Substitutions in a helical minibinder for ribosomal protein L22

The starting design is a 66-residue minibinder whose two helices lie against a largely helical face of its target, the 50S ribosomal protein L22 from Thermoproteaceae. All structures and binding effects described here come from computation, not measurement, and may be mistaken.

Target sequence: MPSPLVLHRLLAVRSLALRRGVWFRVRPAARALIDAVIIHLRRGGRVKSPALIDALKRAVEEALSLAAPLRVKAKALGYAIAAKLGITVDEERAIALGIQWINTPKRYRGEMLLTWTVAP

Starting binder: SSSEAVEKFILQGDKLAEQKEKAKEELKEAEESGGDKKKIKKLKKKIKILEKAIKKFNKIMSKMIQ

The two are predicted to dock like this:
Amino acid sequence: MPSPLVLHRLLAVRSLALRRGVWFRVRPAARALIDAVIIHLRRGGRVKSPALIDALKRAVEEALSLAAPLRVKAKALGYAIAAKLGITVDEERAIALGIQWINTPKRYRGEMLLTWTVAP
Amino acid sequence: SSSEAVEKFILQGDKLAEQKEKAKEELKEAEESGGDKKKIKKLKKKIKILEKAIKKFNKIMSKMIQ
């Protein structure tokens, strides 16, 4: 792909994550990679390594996943948590579990999850 | 392989950032509790070393991209 199109896309992803307040939740090395590639492309460079392209794609996917609408994010989290707990949930219960997990401070998440294993 | 090397490098960057944040939390706790001056000095030095390592990590990443 031409460098100007890739540069524009990376800037848009970064800007979206910043506007949604999630940029700094992206892994530090993933942020560093995105920023380093932006600088490189602005200087007229290209990313040639397939390994670096794959790492960049994963970093972009992480940023976009964090910026996803709350409902979509909550559903994905809810199903993942339910699987770890060994319980079966439908879509609406998955969304509810994910929202509750997001809104529960880290130190209380263990207690919150116990309520789901007893009365899912 | 080159994919394994890049992945290991990326992982090392995240470990450095994690180690720095952990050291900063320990320093904050030691300062707030009126902790041992020797421990506080060691933590500040550790953080400086980690900052230099992260700066070097970012330079290496820039070179790998070129």

On the binder's first helix, Val6 rests against target Ala51, Ala17 against target Pro28, and Asp14 meets target Arg27 and Ala29. From the second helix, Phe57, Met61, Met64 and Ile65 cover a mostly nonpolar stretch of the target made up of Ala29, Ala32, Leu33, Ala36, Val37, His40 and Leu52. The binder's terminal Gln66 also touches target His40. Each variant is built on, and compared with, the best design so far, called the reference. All substitutions are in the binder.

The first variant is p.Asp14Lys. The original aspartate forms a salt bridge with target Arg27, and both hydrogen-bonds to the backbone of target Ala29 and packs against that residue. Predicted binding is reduced, and the variant has no reliable placement on the target. Lysine puts a positive charge beside a positive arginine and cannot accept a hydrogen bond, so it probably forfeits both polar interactions.

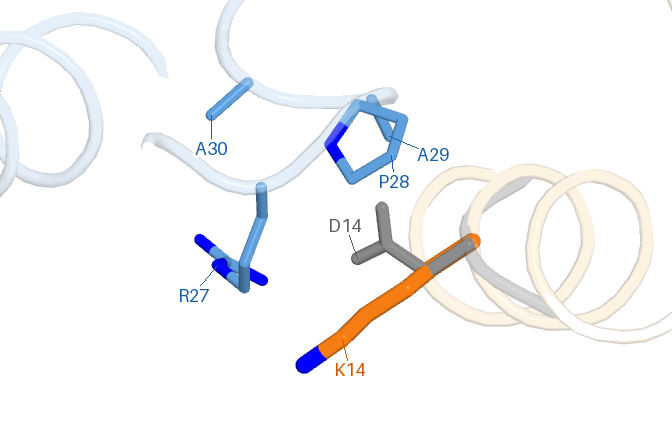
p.Asp14Lys laid onto the earlier design's pose near target Arg27, Pro28 and Ala29, with the old side chain gray, the new one orange and target residues blue. Only one of the repeated predictions is pictured each time, with dashes for its possible hydrogen bonds; the text follows the consensus of the predictions, so the two can differ.

Near the start of the same helix, p.Val6Thr replaces the valine that leans on target Ala51. The result is a predicted loss, with the binder's position left uncertain. Threonine has nearly the shape of valine but trades a methyl group for a hydroxyl, which suggests that this spot needs nonpolar character as well as fit.

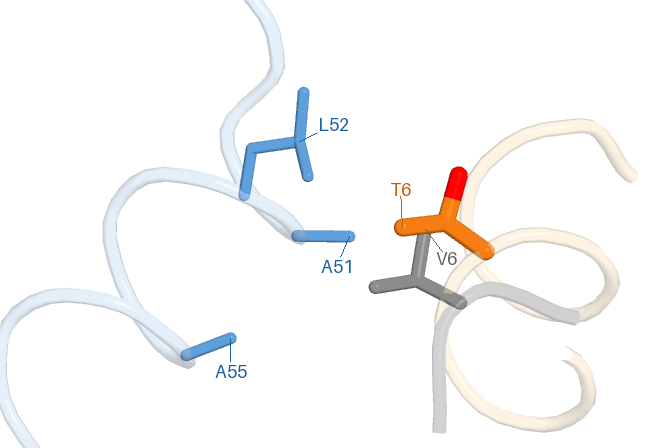
p.Val6Thr beside target Ala51, Leu52 and Ala55.

On the second helix, p.Asn58Glu changes a residue that only grazes target Ala32. The predicted effect is negative, and no dependable binding arrangement emerges. So faint a contact explains little, though a charged group may be costly next to an alanine that offers it no partner.

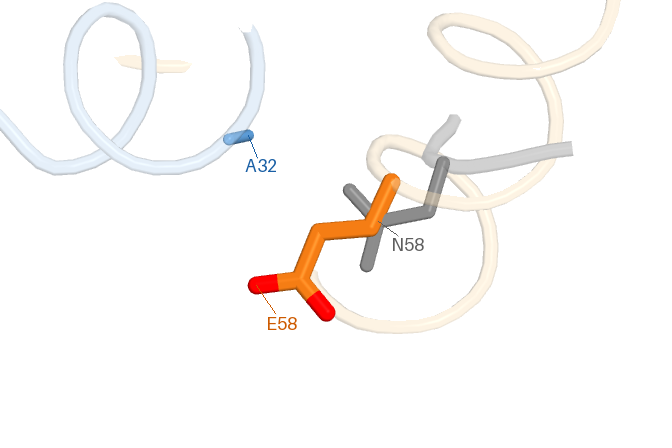
p.Asn58Glu with target Ala32.

One helical turn along, p.Ser62Met replaces a serine in marginal contact with target Ala36. This brings a predicted gain, and the variant becomes the reference. Methionine packs properly against Ala36. Its long, flexible, nonpolar side chain likely covers surface that the short, polar serine could hardly reach.

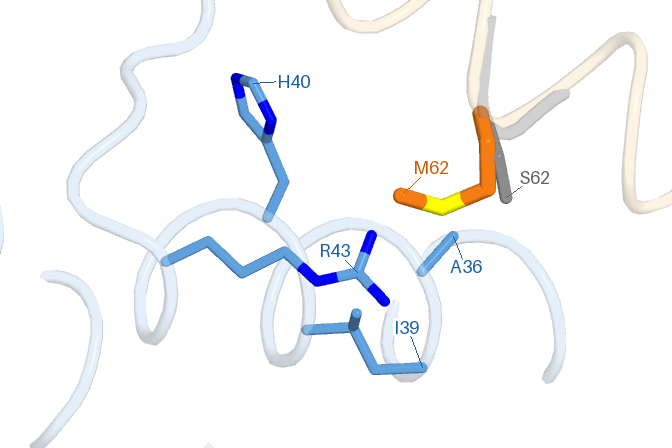
p.Ser62Met near target Ala36, Ile39, His40 and Arg43.

The substitution p.Gly13Asp adds a side chain where the first helix just brushes target Ala29. Predicted binding is sharply reduced, and the complex cannot be modelled with confidence. Glycine lets a helix come very close to its partner, so aspartate may both crowd the target and bring a charge into a poorly hydrated gap. This variant cannot separate size from charge.

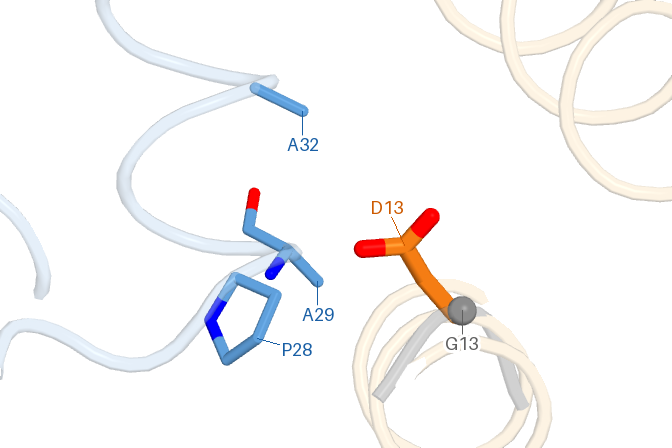
p.Gly13Asp laid onto the earlier design's pose, near target Pro28, Ala29 and Ala32.

At the binder's N-terminus, p.Ser1Pro changes a loop residue with no consistent target contact. Predicted binding is improved, so Pro1 joins Met62 in the reference. The proline lightly touches target Ser49 and Ala51, which seems too little to explain the result. Its rigid ring may also help order the start of the helix.

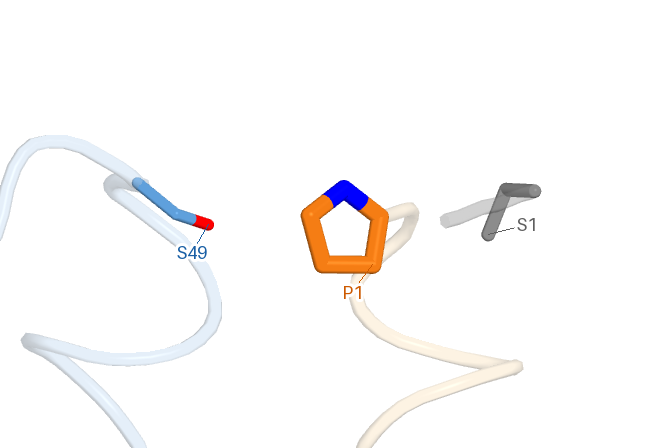
p.Ser1Pro near target Ser49, with the old binder laid onto the new pose.

With p.Ala17Asn, a larger, polar side chain replaces the alanine resting on target Pro28. The outcome is a predicted loss. Asparagine still packs against Pro28, but binder Asp14 no longer packs against target Ala29. The extra bulk may shift the helix a little in this design, although the contacts do not establish that as the cause.

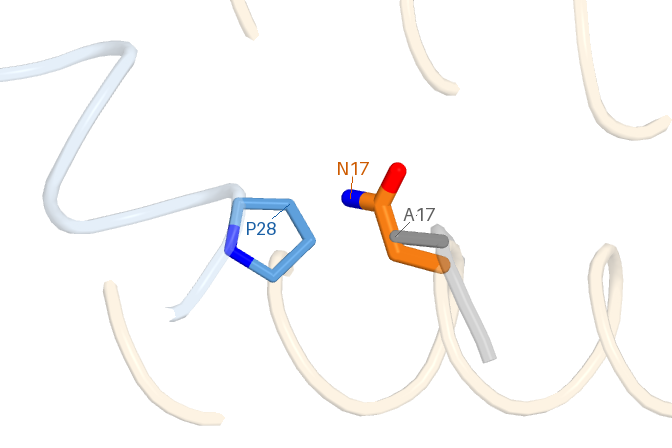
p.Ala17Asn against target Pro28.

In the middle of the interface, p.Met61Leu alters the residue lying on target Ala32 and Leu33. Predicted binding is essentially unchanged, and the reference keeps methionine. Leucine holds those contacts and also reaches target Ala36. The two side chains are nonpolar and similar in volume, so they probably fill the space about equally well.

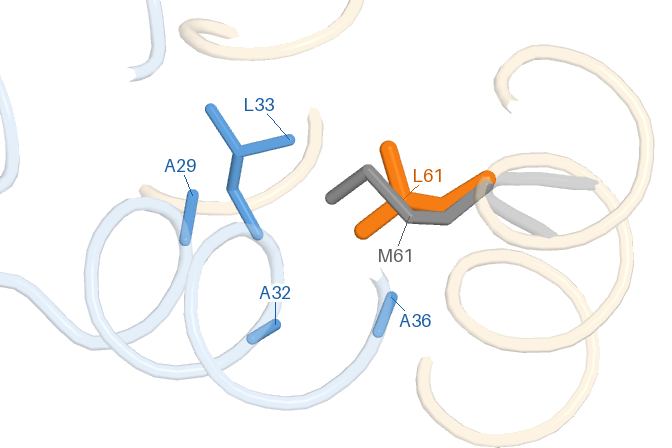
p.Met61Leu among target Ala29, Ala32, Leu33 and Ala36.

Position 6 is changed again in p.Val6Asn. In the current reference, this valine contacts target Leu52 as well as Ala51. A large predicted loss follows, with no trustworthy pose. Asparagine, like threonine, brings polar atoms to a nonpolar patch, where they would probably give up water without finding replacement hydrogen bonds.

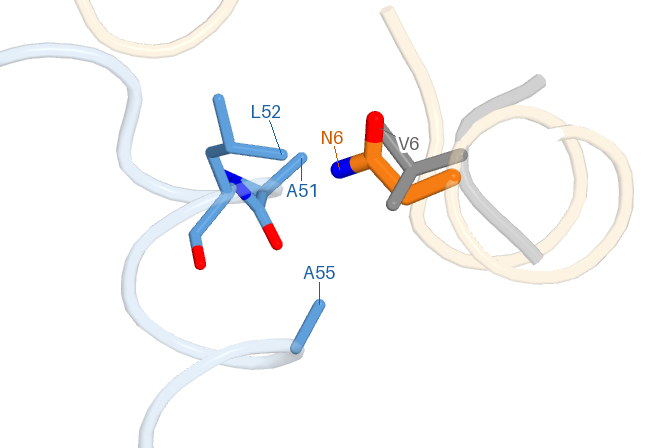
p.Val6Asn beside target Ala51, Leu52 and Ala55.

The variant p.Met61Trp puts an aromatic side chain in place of the methionine on target Ala32 and Leu33. The predicted effect is strongly negative, and the binder finds no well-defined position. Since leucine is tolerated here, size and shape are the likely problem: a broad, rigid indole may hold the helices of binder and target apart.

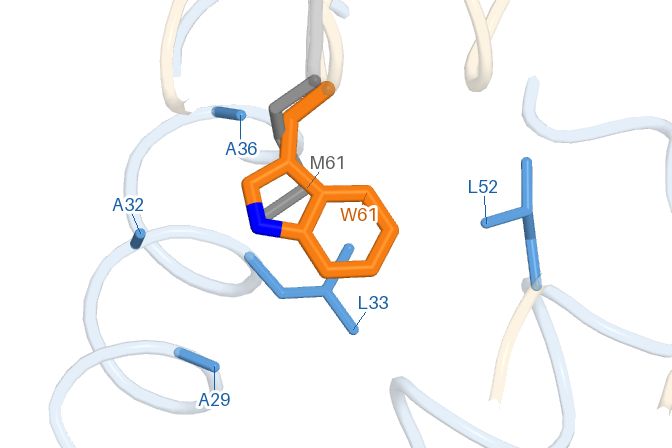
p.Met61Trp among target Ala29, Ala32, Leu33, Ala36 and Leu52.

Near the C-terminus, p.Ile65Trp replaces an isoleucine nestled against target Ala36, Val37 and His40. Predicted binding is greatly reduced, and how the variant would sit is unclear. Isoleucine appears to fit this site closely, leaving too little room for tryptophan's fused rings.

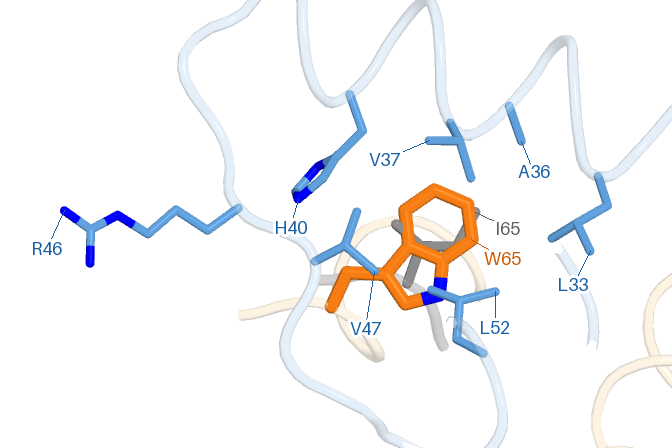
p.Ile65Trp with nearby target residues including Ala36, Val37 and His40.

Back on the first helix, p.Ile10Leu swaps a residue that packs against target Ala29 for its isomer. This gives a large predicted gain, and Leu10 is carried forward with Pro1 and Met62. Leucine keeps the Ala29 contact, while binder Phe57 loses its own contact with that residue. These changes do not account for so large an effect. Leucine branches farther from the backbone and generally favors helices more than isoleucine does, so a better local fit or a steadier helix could contribute.

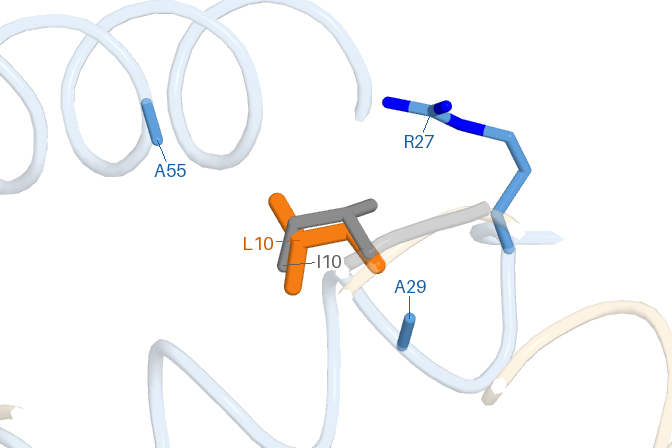
p.Ile10Leu near target Arg27, Ala29 and Ala55.

The substitution p.Lys42Arg changes a second-helix lysine that makes no lasting contact with the target. The predicted effect is neutral, and the reference stands. Arginine also stays clear of the target and preserves the positive charge, which probably leaves the interface undisturbed.

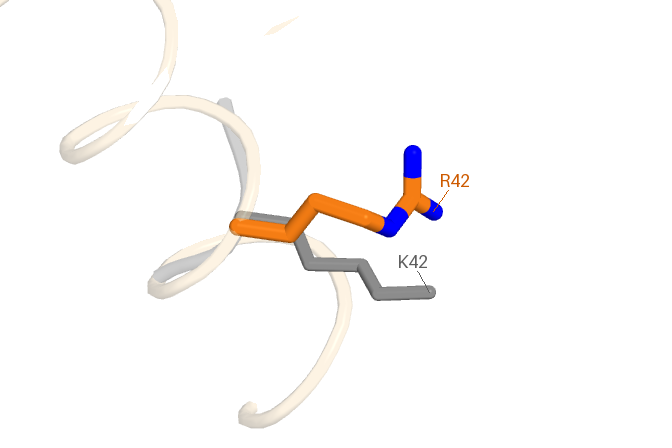
p.Lys42Arg, with no target residue close enough to be drawn.

On the first helix, p.Lys8Arg makes the same exchange at another residue without a regular target partner. There is no appreciable predicted gain or loss, so lysine stays. Arginine picks up no stable contact either. Although position 8 lies between the interface residues Val6 and Leu10 in sequence, the turn of the helix likely points it elsewhere.

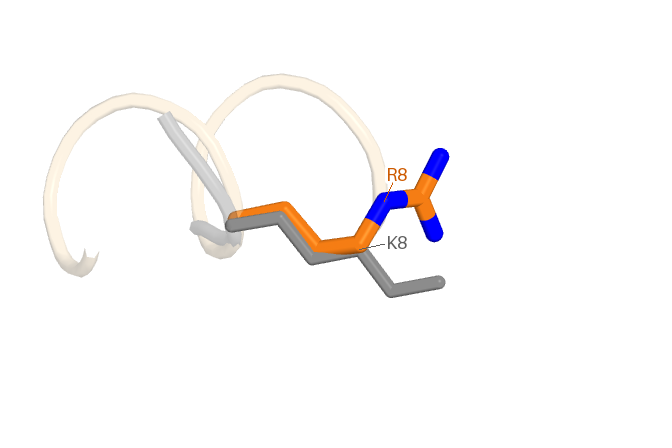
p.Lys8Arg, with no target residue near enough to show.

Next, p.Met61Leu is tried on the reference that now contains Leu10, where Met61 still rests on target Ala32 and Leu33. Once more, predicted binding is about the same, and methionine is retained. Leucine again adds target Ala36, but neighboring binder Met62 loses a contact with target Ile39 that it makes in the reference. Both tests suggest that either medium-sized nonpolar residue will serve.

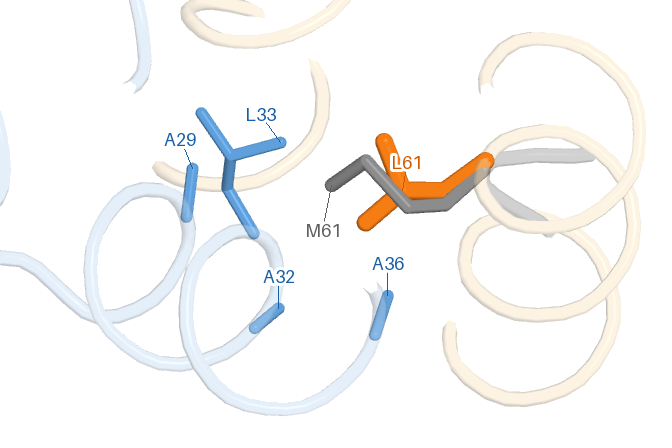
p.Met61Leu in the Leu10 background, among target Ala29, Ala32, Leu33 and Ala36.

The substitution p.Ala17Asn is also revisited in this background, again replacing the alanine against target Pro28. This time predicted binding is effectively unchanged, and Ala17 remains. Asparagine keeps the Pro28 contact, while the reference's salt bridge between binder Glu7 and target Arg58 disappears. The contacts do not explain why the two tests differ. The cost of asparagine seems to depend on the surrounding design, and it offers no predicted advantage in either.

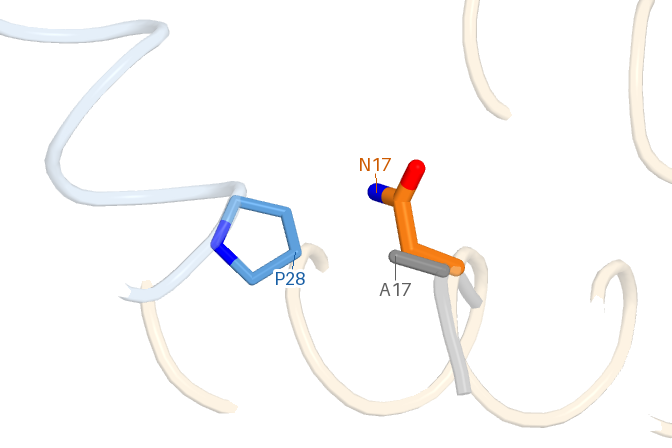
p.Ala17Asn in the Leu10 background, against target Pro28.

Farther along the first helix, p.Lys22Ala trims a lysine that has no persistent target contact. The predicted effect is negligible, and the substitution is not kept. Alanine does not engage the target either, and it suits a helix well, so losing the long, charged side chain probably matters little here.

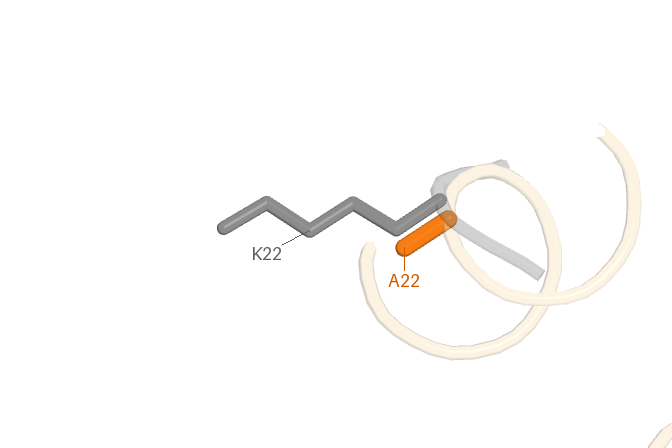
p.Lys22Ala, with no target residue within drawing range.

The best design overall is p.Ser1Pro/p.Ile10Leu/p.Ser62Met. It shows a large predicted gain over the starting binder, and its interface is modelled with confidence.

Final binder: PSSEAVEKFLLQGDKLAEQKEKAKEELKEAEESGGDKKKIKKLKKKIKILEKAIKKFNKIMMKMIQ

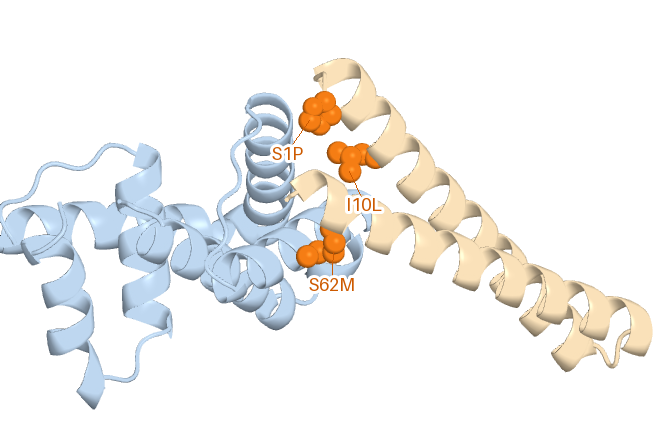
The whole final complex, with the target pale blue, the binder pale orange and the side chains that differ from the start as orange spheres.

For this target, the predictions favor a close-fitting nonpolar surface with charged partners for its arginines. On the binder's first helix, that means a nonpolar residue such as valine at position 6 against target Leu52, leucine in preference to isoleucine at 10 against target Ala29, and aspartate at 14 to engage target Arg27 and the Ala29 backbone. Glycine at 13 and alanine at 17 are the safer choices among those tried, and proline is preferred to serine at position 1. Binder Glu7 pairs with target Arg58, though it was never substituted to test its contribution.

On the second helix, the predictions favor methionine or leucine at 61 over target Ala32 and Leu33, methionine at 62 reaching target Ala36 and Ile39, and isoleucine at 65 against target Ala36, Val37 and His40. Binder Met64 on target Leu52 and binder Gln66 on target His40 complete the interface, both untested. The changes tried away from the target, at 8, 22 and 42, make little predicted difference. The predictions argue against polar residues at 6, acidic residues at 13 or 58, a positive charge at 14, and anything as bulky as tryptophan at 61 or 65.